# Reading a minibinder interface on a DUF1904 protein

The surface this binder covers is a patch of two helices and their adjoining loops on a bacterial DUF1904 domain-containing protein. It offers acidic side chains, an arginine, a pair of phenylalanines and exposed glycine backbone.

Target sequence: MPFIRFKGFESDFLHGISPVISEEFARLAEVAPEKVKLESLQVEAITNSPLSVEIYMFARDQEKHDAIASMIHHILAERGFPHTHIFFVLLSPSLYYKEGLPLQSISSSSGR

The minibinder has 66 residues and meets the patch with its first two helices.

Starting sequence: NPTPTDLISAIYEIRYARRLVRKARAGRVDKRRAFKILRKLRKLFRALGVDSSDIEALIAELEAAS

In silico complex, binder last:
Amino acid sequence: MPFIRFKGFESDFLHGISPVISEEFARLAEVAPEKVKLESLQVEAITNSPLSVEIYMFARDQEKHDAIASMIHHILAERGFPHTHIFFVLLSPSLYYKEGLPLQSISSSSGR
Amino acid sequence: NPTPTDLISAIYEIRYARRLVRKARAGRVDKRRAFKILRKLRKLFRALGVDSSDIEALIAELEAAS
């Protein structure tokens, strides 16, 4: 599921860090590496628009969120981008659809 | 020793560094900013145990053009 959207970065730069980001994110979020989606968003800064990273995922505990954000910050800071803003957009499995079906049914058994 | 993932990332980061130098020489990127990024990459490669000679050559190229 997770989508990681890098806003305002050059594509060549993101290609360079993508193997490390994908591997470390998958490990920390406990998801299959092939489910980690890295995307580049080109933005026009109008006012107060820092480089940023949007992380779309299902909720984890705070410790995991902190570890993921710290990992991304460290990778970016080591490469000359220490001031990137990183934030989570947490989704519900019942509102995430594939092929027209929610990933988790609201009426589904919690034991299944 | 570097991991296999570090080695793969390094291949792509060298490609990024080459384009960065090309842009800096063309005046499309600030040369001081390009030097800062290249020096950070060199430091990172050395810390990971990845061969940094391509990055070192790019720094020398940009110095000669400055």

At the start, binder helix 1 runs along target D12, F13, G16 and P19, while helix 2 covers target E78 to G80. Every structure and binding effect here is computed, and none is measured. Each step makes one or more substitutions in the incumbent, the best design so far.

## Step 1: Y16V/K23H

Versus the starting design, Y16V/K23H is predicted to be a much weaker binder. On helix 1, binder Y16 lies against target D12 and F13, and binder K23 forms a salt bridge with target E10. The variant has no reliable bound structure. Losing the aromatic ring, the charge or both could be responsible.

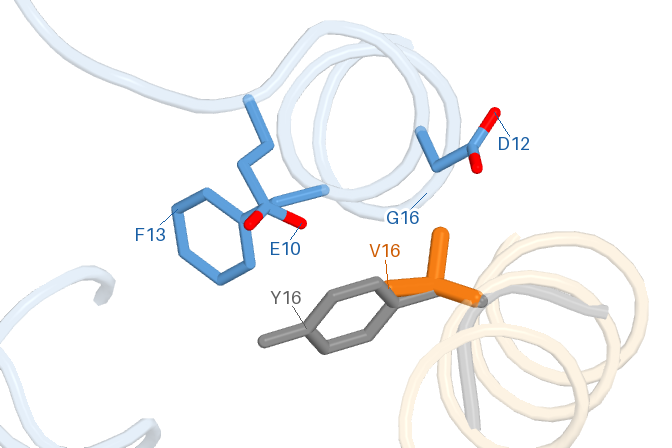
Y16V laid onto the earlier pose, with the old side chain in gray, the new one in orange, and target E10, D12, F13 and G16 in blue. Here and below, any dashes link polar atoms that lie close in one sampled model; the description keeps to bonds found in a majority of the models.

## Step 2: S9W

The predicted effect of S9W on binding is strongly unfavorable. Binder S9, on helix 1, hydrogen-bonds to the backbone of target G16 and touches target P19. With tryptophan, the binder cannot be placed with confidence. Glycine lets a neighboring helix come very close, which probably leaves no room for a double ring.

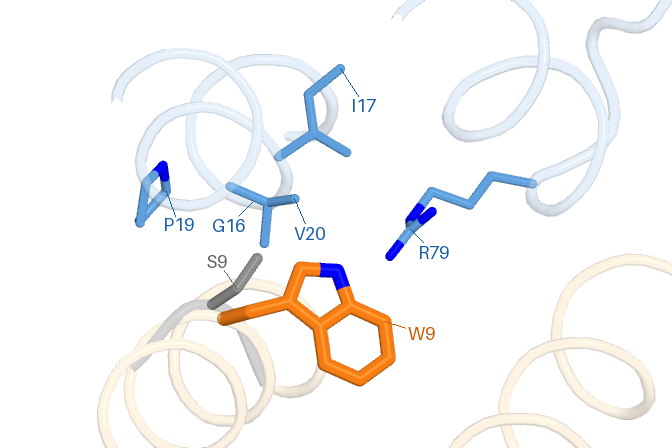
S9W beside target G16, I17, P19 and V20.

## Step 3: Y16F/R19K

Y16F/R19K brings a large gain in predicted affinity and becomes the incumbent. Binder F16 keeps the tyrosine's contacts with target D12 and F13 and adds target E10 and F81. Binder K19, a turn along helix 1, retains the salt bridge to target D12 without arginine's packing. On helix 2, I37 now meets target F81, and L41 meets target R79.

Dropping the hydroxyl may let the ring settle against the target's phenylalanines, but neither substitution can be credited alone.

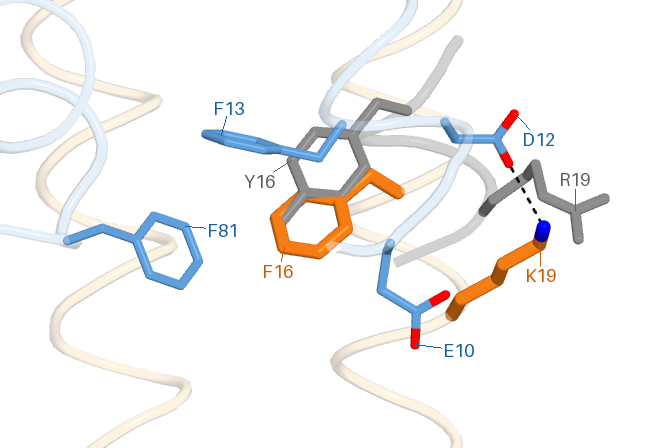
Y16F/R19K with target E10, D12, F13 and F81.

## Step 4: I37M

Against the incumbent, I37M is expected to bind far more weakly. Binder I37 rests on target G80 and F81. Methionine keeps only F81, and binder L41 loses target R79. The compact, branched isoleucine seems to seat helix 2 on this loop better than a flexible chain does.

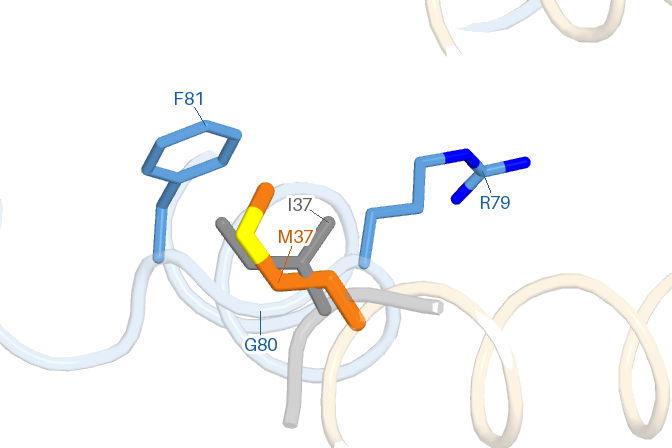
I37M near target R79, G80 and F81.

## Step 5: E13W

For E13W, the computed call is strongly unfavorable. Binder E13, on helix 1, makes a salt bridge with target R79. Tryptophan trades it for packing against target G16 and I17. Binder Y12 also shifts from target G16 toward D12, and binder L41 parts from target R79. The new packing apparently cannot repay the lost charge pair.

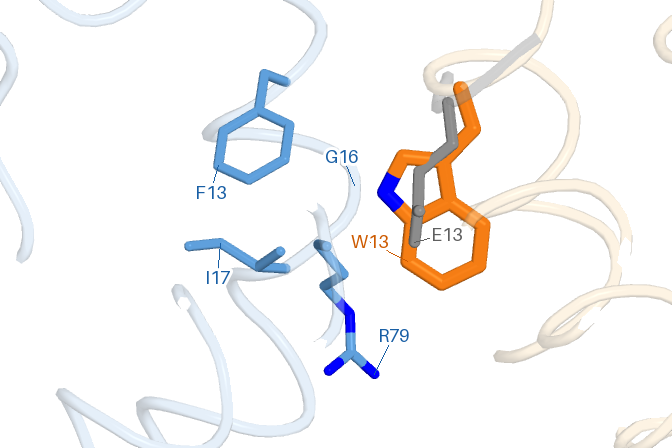
E13W among target F13, G16, I17 and R79.

## Step 6: Y12E

Modelled affinity falls sharply with Y12E. Binder Y12, on helix 1, covers target H15 and G16, whereas the variant yields no trustworthy pose. Glutamate lacks the flat face that suits this spot, and nearby target D12 may repel it.

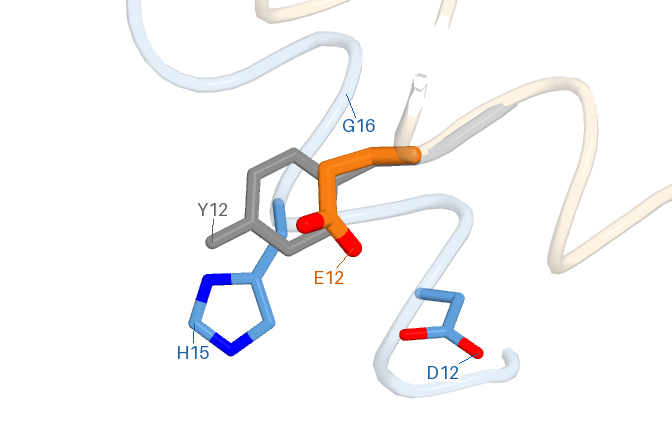
Y12E laid onto the earlier pose, with target D12, H15 and G16.

## Step 7: P2A/E13D

P2A/E13D is predicted to bind much less well than the incumbent. Binder P2 sits in a loop with no lasting target contact, while binder E13 pairs with target R79. The variant's placement is uncertain. Aspartate keeps the charge but may be too short for the bridge, though an effect of losing the proline cannot be excluded.

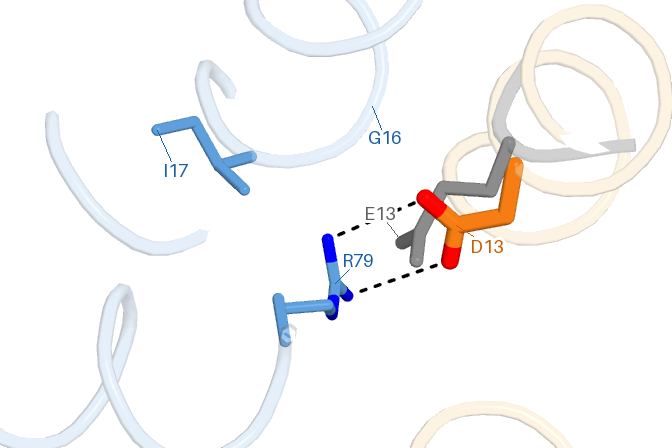
E13D with target G16, I17 and R79.

## Step 8: E13R

The binding prediction for E13R is very unfavorable. The binder's acidic partner for target R79 becomes another positive charge, and no convincing complex emerges. Repulsion is a plausible cause. Together with the tryptophan and aspartate variants, this suggests that the position needs both glutamate's charge and its reach.

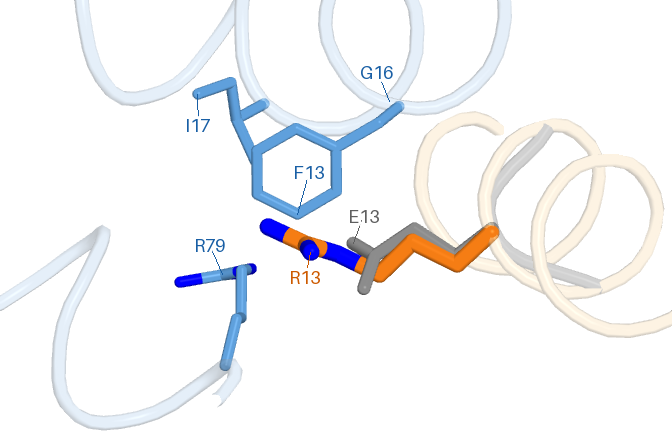
E13R laid onto the earlier pose, near target F13, G16, I17 and R79.

## Step 9: I37F/K40V

Predicted affinity declines steeply with I37F/K40V. Binder residue 37 leaves target G80 and F81 for target F13. Binder K40, also on helix 2, lies along target E78, R79 and G80, but valine only grazes E78. Binder S9, F16 and L41 lose packing too. The larger ring may displace the binder, the shorter valine may leave it unsupported, or both.

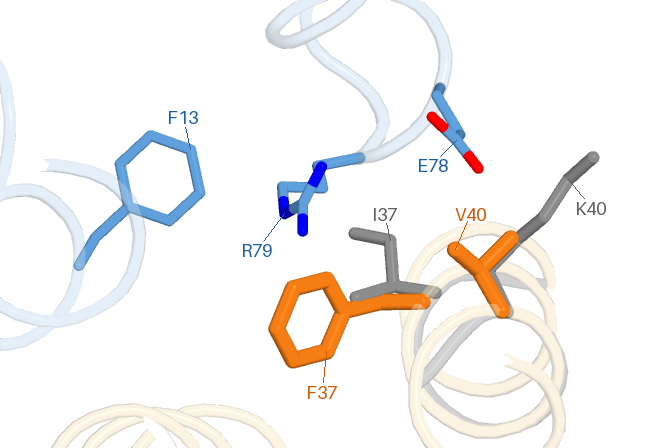
I37F/K40V with the old binder laid onto the new pose, beside target F13, E78 and R79.

## Step 10: I14V

Versus the incumbent, I14V is the stronger binder in the prediction, and it is carried forward. Neither isoleucine nor valine at this helix 1 position touches the target consistently, so the contacts do not explain the gain. An adjustment in the binder's own packing is one possibility.

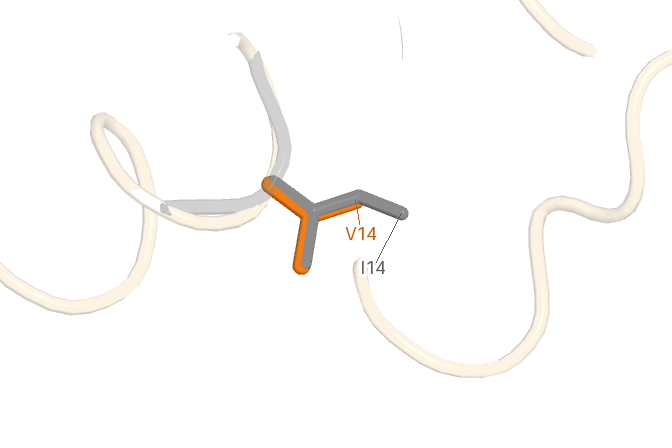
I14V, with no target residue close enough to be drawn.

## Step 11: L41I

L41I is computed to be highly unfavorable for binding. Binder L41 leans on target R79 from helix 2, and its isomer gives no dependable bound structure. Isoleucine branches closer to the backbone, so the problem is probably one of shape or reach.

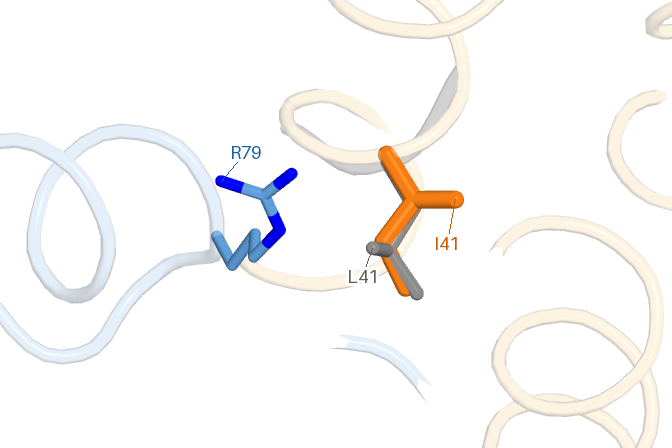
L41I next to target R79.

## Step 12: F16L

Expected affinity drops far below the incumbent's with F16L. Binder F16 nestles among target E10, D12, F13 and F81, while the leucine variant has no well-defined pose. Leucine is hydrophobic too, which suggests that a broad aromatic face is what matters. The valine variant in step 1 fits that reading.

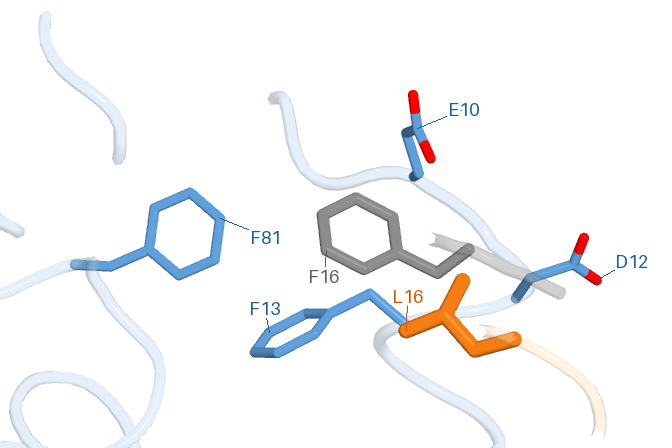
F16L among target E10, D12, F13 and F81.

## Step 13: S9H

The S9H variant is modelled as a much weaker binder than the incumbent. Binder S9 both touches target G16 and hydrogen-bonds to its backbone, and with histidine the binding mode is unresolved. Histidine can form hydrogen bonds as well, so, as with tryptophan, bulk is the likely obstacle.

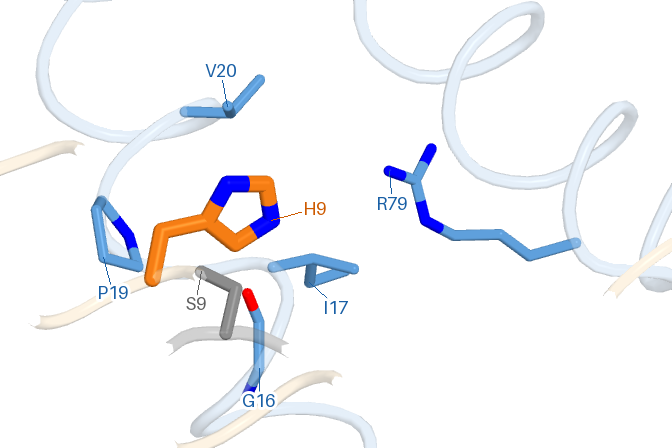
S9H beside target G16, I17, P19 and V20.

## Step 14: K40G

For K40G, the predicted effect is unfavorable. Lysine's contacts with target E78, R79 and G80 shrink to a faint brush with E78, although binder E13 gains packing on target G16. The long side chain probably supplies useful surface, and glycine may also loosen helix 2.

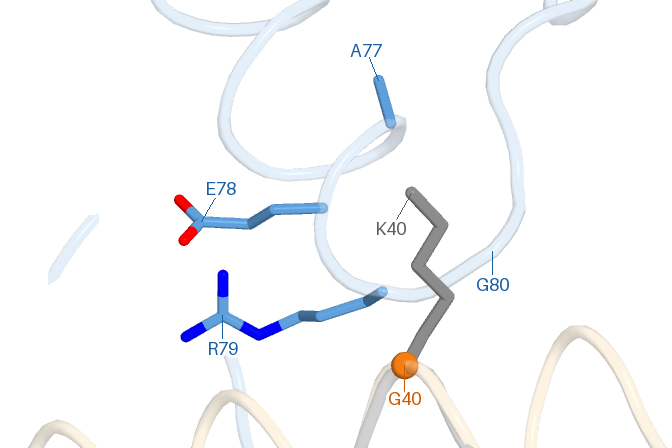
K40G with target A77, E78, R79 and G80.

## Step 15: L41F

Computed affinity improves with L41F, which joins the incumbent. Binder F41 keeps leucine's contact with target R79 and also reaches target F13. An aromatic ring suits both an arginine and another ring, and spanning the two plausibly accounts for the gain.

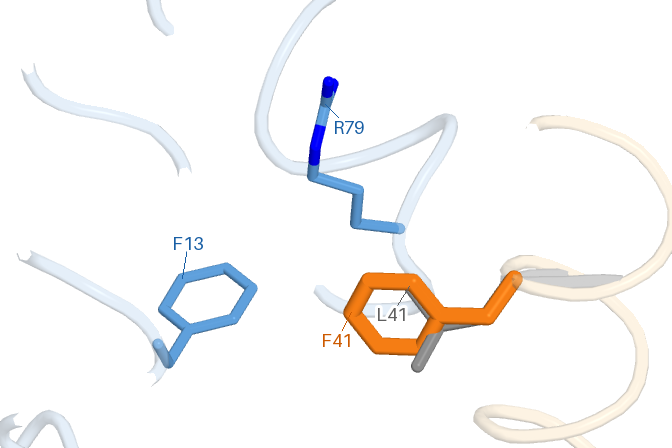
L41F with target F13 and R79.

## Step 16: R15K/F41L

Compared with the incumbent, R15K/F41L is expected to bind more weakly. On helix 1, K15 keeps arginine's packing against target D12 and adds a salt bridge to it. Returning binder position 41 to leucine gives up target F13. Given step 15, that reversal is the likely cost, while the effect of R15K alone stays unclear.

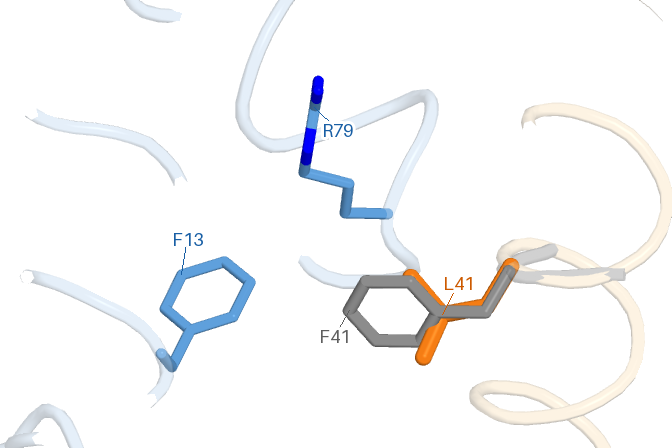
F41L with target F13 and R79.

## Step 17: R15M/K19N

R15M/K19N causes a large decline in predicted affinity. Binder R15 touches target D12, and binder K19 by now bridges both target E10 and D12. Methionine makes no stable contact, and asparagine scarcely reaches D12. Binder S9 and F16 lose packing, while binder T5 picks up target V20 and E23. Removing two positive charges may release this end of helix 1 from the acidic patch, though their shares cannot be separated.

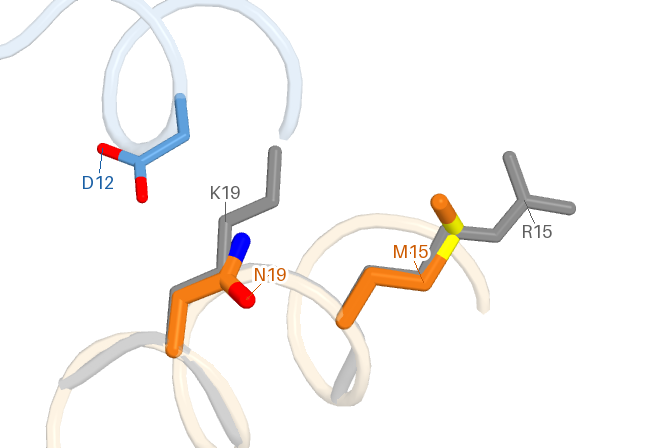
R15M/K19N with the old binder laid onto the new pose, beside target D12.

## What this target wants

The best design of the series is the one from step 15, carrying I14V/Y16F/R19K/L41F. It is predicted to bind far better than the start, with a confidently modelled interface.

Final sequence: NPTPTDLISAIYEVRFARKLVRKARAGRVDKRRAFKILRKFRKLFRALGVDSSDIEALIAELEAAS

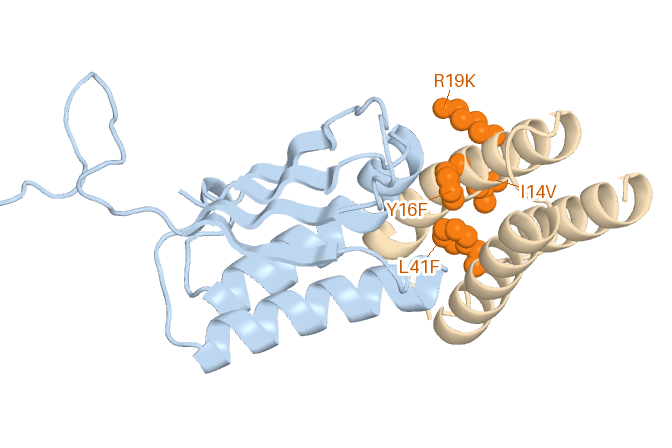
The final complex, with the target in pale blue, the binder in pale orange and the side chains that differ from the start as orange spheres.

On binder helix 1, the predictions favor a small hydrogen-bonding serine at 9 against target G16, tyrosine at 12 over target H15 and G16, and glutamate at 13 to reach target R79. They favor phenylalanine at 16 beside target F13 and F81, and positive side chains at 15 and 19 facing the acidic patch of target E10 and D12, although the evidence for those charges comes from paired substitutions. Away from the interface, valine is preferred to isoleucine at 14.

On helix 2, they favor isoleucine at 37 on target G80 and F81, a long lysine at 40 along target E78 to G80, and phenylalanine at 41 spanning target F13 and R79.

In the binder, the predictions argue against bulk at 9, losing the rings at 12 or 16, changing the charge or reach at 13, and stripping the positive charges from 15 and 19 together. They also disfavor methionine at 37, a short side chain at 40 and isoleucine at 41.